Fitting a nanobody to a helical face of a DUF86 protein

The site on this DUF86 domain-containing protein from Pseudomonadota poses a mixed chemical problem. Its helices present acidic and basic side chains close to patches of leucine, alanine and valine, so a binder has to cover nonpolar surface while accommodating the charges beside it. The binder here is a nanobody (VHH). All structures and effects on binding described below come from computation, not experiment.

Target sequence: MNDIVLNKAEIIERALARVHDTYARHQQDLEQSLDAQDVIVLNLQRACEAAIDLAMHIVRIRGLGLPKDSKSAFSLLAQAQEISTQCADHLKKMTGFRNIAVHDYRVLDWVIVRSIIETHCGDLALFASEMVKKHG

Starting nanobody: QVQLVESGGGLVQAGGSLRLSCAASGSISSVYKMGWYRQAPGKERELVAAILKLIGYPYYADSVKGRFTISRDNAKNTVYLQMNSLKPEDTAVYYCAAADADSDSTYWGQGTQVTVSS

Here is the predicted structure of the unmutated complex.
Amino acid sequence: MNDIVLNKAEIIERALARVHDTYARHQQDLEQSLDAQDVIVLNLQRACEAAIDLAMHIVRIRGLGLPKDSKSAFSLLAQAQEISTQCADHLKKMTGFRNIAVHDYRVLDWVIVRSIIETHCGDLALFASEMVKKHG
Amino acid sequence: QVQLVESGGGLVQAGGSLRLSCAASGSISSVYKMGWYRQAPGKERELVAAILKLIGYPYYADSVKGRFTISRDNAKNTVYLQMNSLKPEDTAVYYCAAADADSDSTYWGQGTQVTVSS
């Protein structure tokens, strides 16, 4: 009964729903629609931030160490077998996207963003699912 | 424009079981959570169970934990509520609900009556 775990999982779920719905409606005109771009970037950031917060929380409640940053939090989870090494590696890459998007998303490569939506949003959902299964 | 169609309510003796179904249709691409609420006469509508679409995590009210199970069939856009060990206190109209990420709105079904007799 960890309200933080449940809250972060719902934030991830809702944010990914916004990304997927907007992407489906704008697949053909994504690079020309500033509104769609804003919705997608904001909600990818929200999902990544909630995943980072969730990872930090689990590291703390399980006593897995003192993470210096988000990447080390995911590594500590993998070392403790809370998530797979592959899941941790994918989430660390998503942290890199979040850092770039925070500074200036107008320089984003939308081919890369499309790839993130199509192949890597599932990593966030899988992470949340495993954390709520083990700690929810 | 989300349409929710409930089924499976009815009369059952205490200790018995019922399975409720709720099929969603329409503009459902941004629906991220579905679940069941119930309302007994003279009482406020209360959450019974809900389930997230992608993550699949179920939530339960304390009063039904261990007795009720929510599940989702993504191919049919349908959620189910398996209700076991039913008690007279479970008597209520059960409403399917869907939460939408785009509009921040909740859509409701028409409700289905569940009556548990002694």

Residues are numbered sequentially along each chain, not by an antibody scheme. In the starting model, CDR1 meets target E10, E13, R14 and D21, CDR2 runs across E13 and the nonpolar surface nearby, and CDR3 faces R14 and R18. Each mutant carries one replacement in the nanobody and is compared with the running best, which at first is the starting design.

1. L54P, in CDR2, scores far below the starting design. Leucine lies against target L16 and A125 while its backbone hydrogen-bonds to E13, whereas proline only grazes E13. Binder K53 and I55 also lose their backbone bonds to that glutamate. Proline has no amide hydrogen to donate and restricts the backbone, which probably disrupts the whole stretch. New contacts with target M1 and K133 do not compensate.

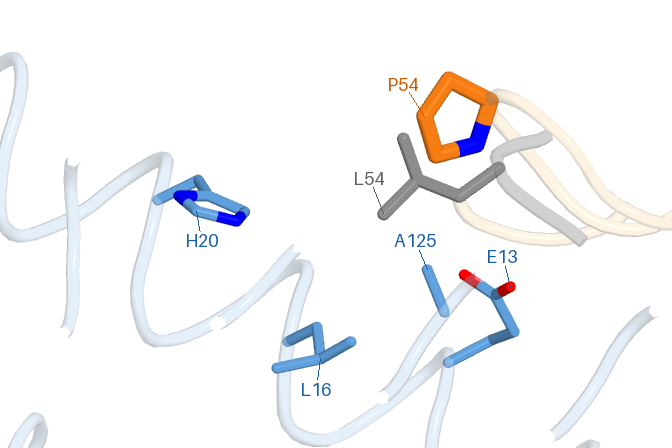
L54P near target E13, L16 and A125, with the old side chain in gray, the new one in orange and target residues in blue. Throughout, dashed lines are the polar contacts of just the one model drawn; the text follows the consensus of the predictions, so the two can differ.

2. With K53I, also in CDR2, predicted affinity rises. Both residues hydrogen-bond to target E13 through the backbone, and the only new contact is a salt bridge from binder D102 to target R25. The contacts at position 53 do not explain the gain, though a beta-branched residue may steady the loop. This mutant becomes the running best.

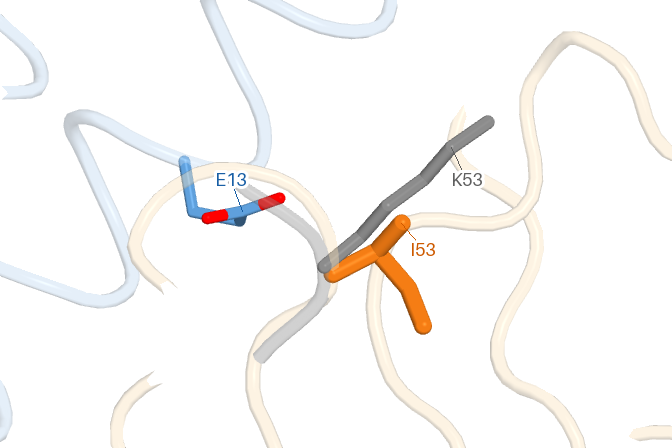
K53I beside target E13.

3. S29K, in CDR1, is computed to be strongly unfavorable. Serine hydrogen-bonds to target D21, while lysine hardly reaches it and forms no salt bridge despite the opposite charge. The spacing seems to suit a short polar group better than a long, flexible one.

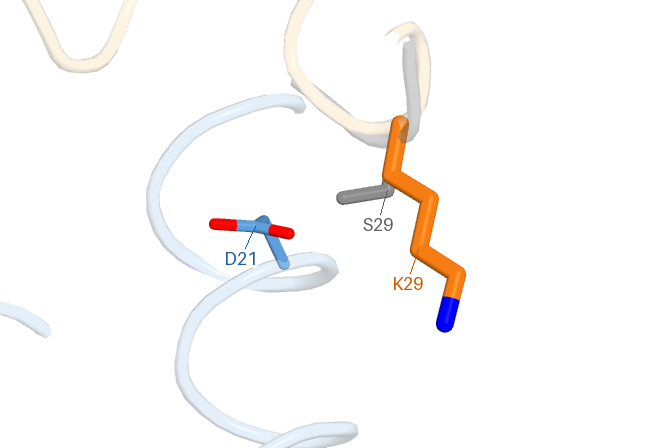
S29K beside target D21.

4. Y32T, in CDR1, sends computed binding sharply down. The tyrosine rests against target E10, E13 and R14, where a broad ring can cover the aliphatic portions of charged side chains. Threonine is presumably too small to do this, but the mutant cannot be placed on the target reliably, so its contacts are unknown.

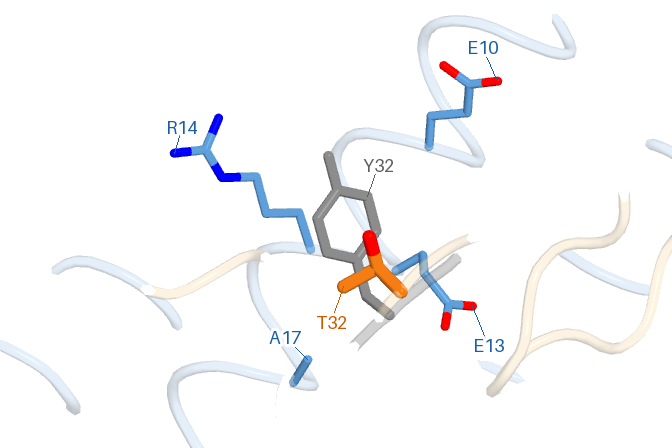
Y32T among target E10, E13, R14 and A17.

5. D104R, in CDR3, is expected to hurt. Aspartate forms a salt bridge with target R14, while arginine finds no lasting partner, and the bridge from binder D102 to target R25 disappears too. The likely cause is a positive charge placed opposite an arginine-rich part of the target.

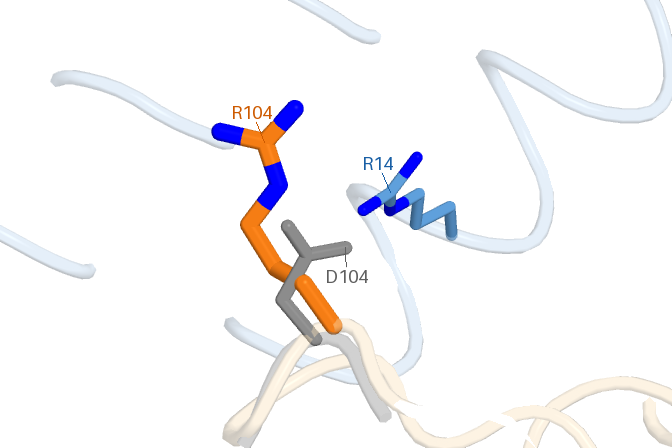
D104R opposite target R14.

6. Y57F, in CDR2, leaves predicted affinity about level. Phenylalanine keeps the tyrosine's contacts with target L6 and V132 and adds M1. The ring, then, appears to matter more than the hydroxyl on this nonpolar patch. With no clear gain, the running best keeps tyrosine.

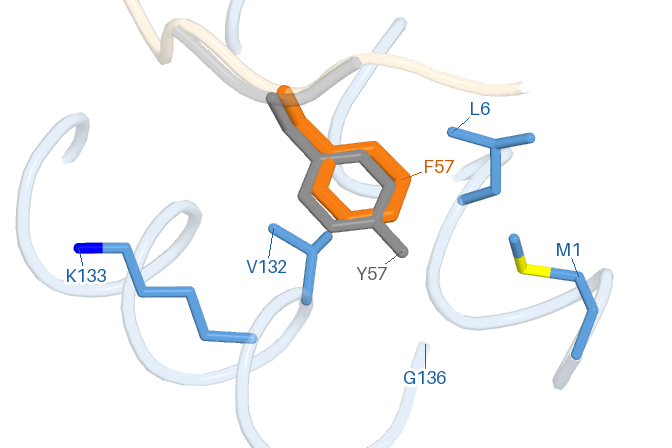
Y57F with target M1, L6 and V132.

7. Y59H, in CDR2, scores below the running best. Tyrosine sits against target L6, but histidine makes only glancing contact, and a new contact between binder Y57 and target G136 does not make up for it. The smaller, more polar ring is probably a poorer partner for leucine.

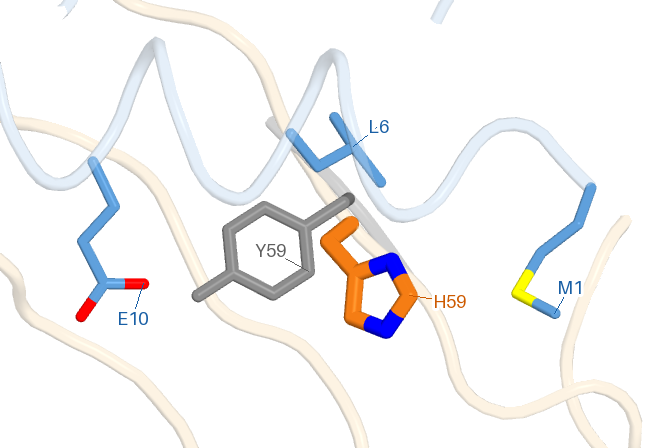
Y59H near target M1, L6 and E10.

8. L54I is computed to be favorable. Isoleucine preserves the backbone bond to target E13 and the contact with L16, gives up A125, and now lies against E13 and A17. Moving the branch closer to the backbone seems to fit the same nonpolar volume more snugly against that helix. The running best now carries K53I+L54I.

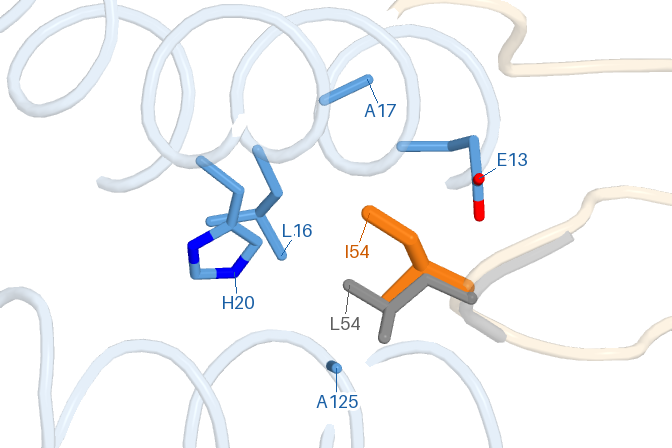
L54I among target E13, L16, A17 and A125.

9. Predicted affinity falls steeply with Y59P. The tyrosine's contact with target L6 is gone, and proline makes no persistent contact of its own. Binder I55 picks up target I12, but binder I54 loses A17, which suggests that proline shifts CDR2 as well as removing the aromatic ring.

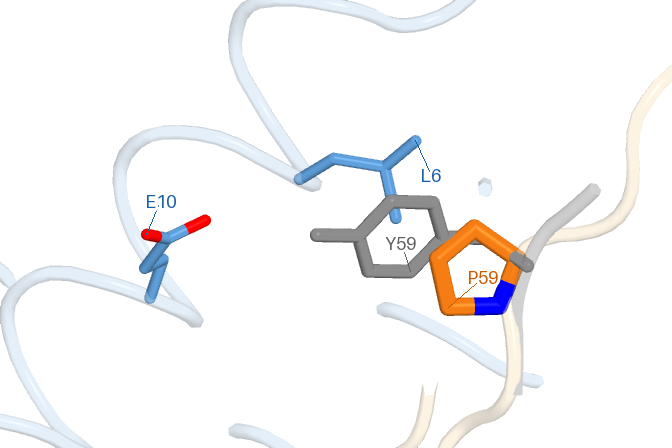
Y59P near target L6 and E10.

10. K33Y, in CDR1, is expected to hurt badly. Lysine lies along target E10 and forms a salt bridge with it, which a neutral tyrosine cannot do. The mutant has no trustworthy modelled position on the target, so the lost charge and the added bulk both remain possible causes.

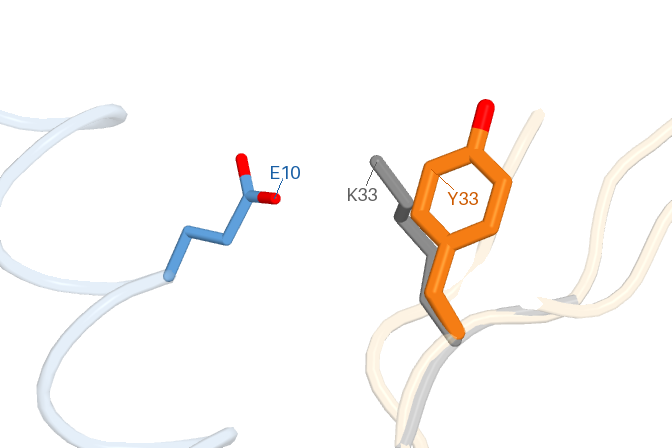
K33Y beside target E10.

11. Computed binding goes down with Y57H. Histidine retains target V132 but loses L6, and binder L52 comes away from target A9. Since phenylalanine is tolerated here, the trouble is probably the smaller, more polar ring and not the missing hydroxyl.

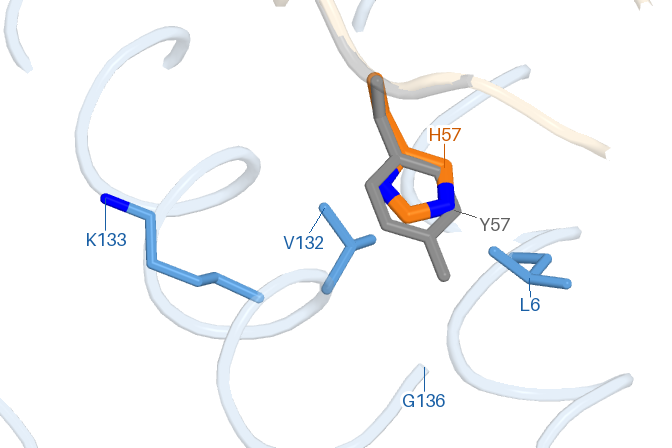
Y57H near target L6 and V132.

12. I54V scores far below the running best. Valine keeps both the backbone bond and the packing with target E13 but no longer reaches L16 or A17. Binder Y59 also loses target L6, while Y57 gains G136. Beta branching alone is evidently insufficient: the extra carbon of leucine or isoleucine seems necessary to reach target L16.

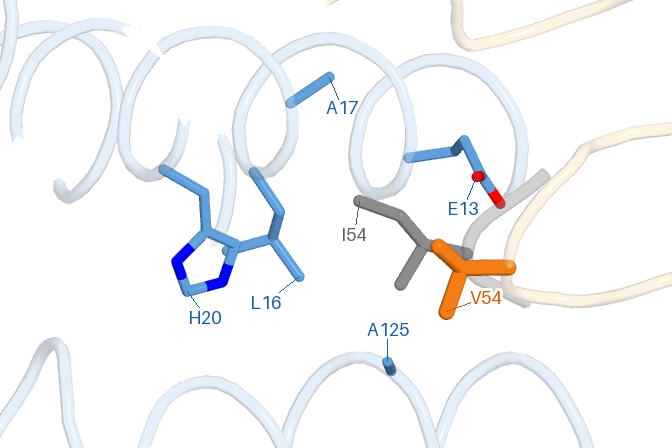
I54V with target E13, L16 and A17.

13. I55V, in CDR2, is computed to be highly unfavorable. Isoleucine spans two target helices, touching A9 and E13 on one and A128 and S129 on the other. Valine keeps the backbone bond to E13 and most of this packing but loses A9. Binder S30 and Y57 also part from target D21 and L6, respectively, so underfilling this spot may loosen the wider interface.

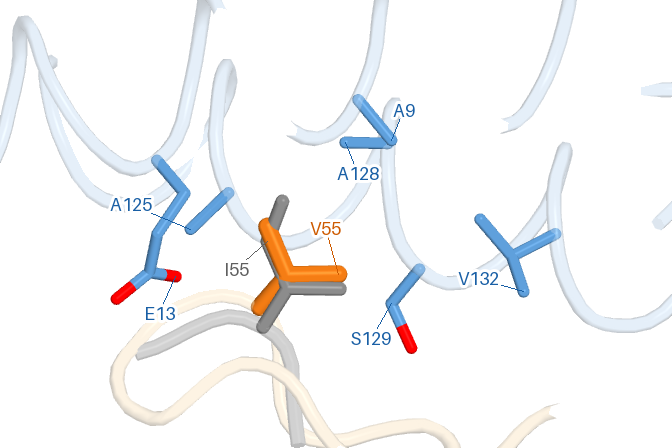
I55V among target A9, E13, A128 and S129.

14. Y59F brings a large fall in predicted affinity. Phenylalanine does not hold the tyrosine's contact with target L6, and binder L52 loses A9, although binder Y32 and A101 gain hydrogen bonds to target E10 and R14. The hydroxyl may position the ring, which would fit the losses with histidine and proline too. It bonds to target E10 in the starting model, but that bond is not seen in the running best, so the explanation is tentative.

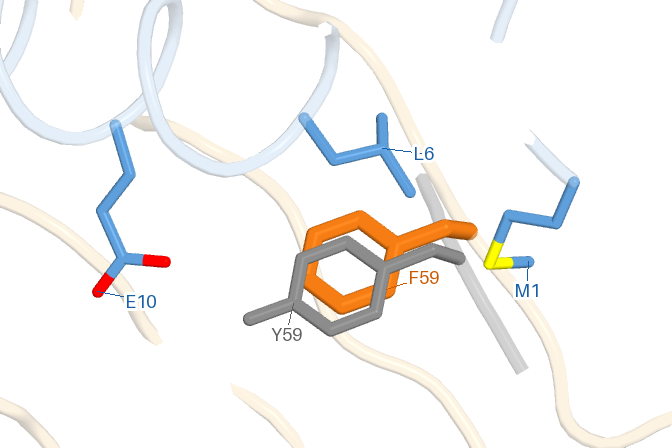
Y59F near target L6 and E10.

15. Y57W scores well below the running best, a large loss. Tryptophan keeps target V132 but trades L6 for K133, and binder L52 loses E10. Hydrogen bonds from binder Y32 and A101 to target E10 and R14 again appear without rescuing the mutant. The larger ring seems unable to sit between L6 and V132 as tyrosine and phenylalanine do.

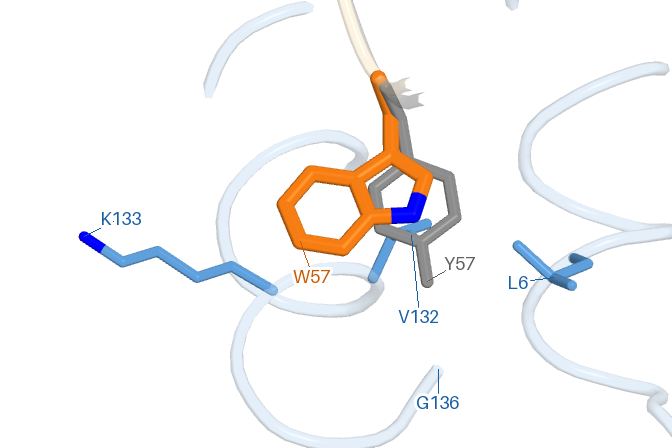
Y57W near target L6, V132 and K133.

The best design overall is K53I+L54I. It scores far above the starting nanobody, and its interface is predicted with confidence.

Final nanobody: QVQLVESGGGLVQAGGSLRLSCAASGSISSVYKMGWYRQAPGKERELVAAILIIIGYPYYADSVKGRFTISRDNAKNTVYLQMNSLKPEDTAVYYCAAADADSDSTYWGQGTQVTVSS

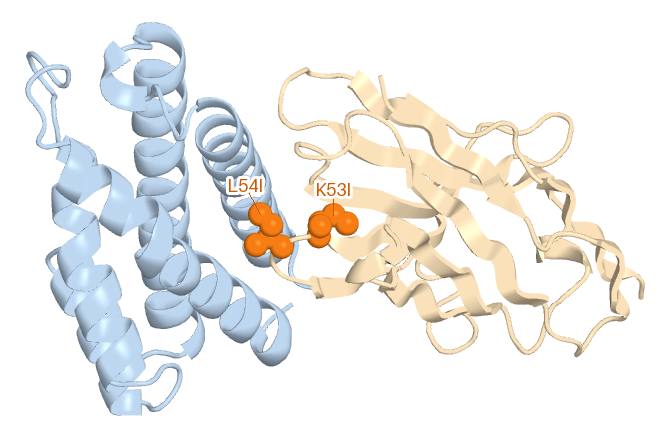
The final complex, with the target in pale blue, the nanobody in pale orange and the changed side chains at positions 53 and 54 as orange spheres.

For this target, the predictions favor a CDR2 whose backbone at positions 53 to 55 hydrogen-bonds to target E13, with isoleucine at all three. Binder I54 reaches target L16 and A17, and I55 spans A9 to A128 and S129, while the benefit of I53 is less well explained. Position 57 suits tyrosine or phenylalanine against target L6 and V132, whereas position 59 prefers tyrosine to every alternative tried.

Around this core, the models favor binder Y32 over target E10, E13 and R14, a positive K33 opposite E10, and a small polar S29 at D21. Acidic CDR3 residues suit the target's arginines: D102 pairs with R18, and aspartate is preferred to arginine at 104, although its bridge to R14 is not seen in the final model. The changes predicted to be worth avoiding are proline at 54 or 59, valine at 54 or 55, histidine or tryptophan at 57, shrinking the ring at 32, lysine at 29, and removing or reversing the charges at 33 and 104.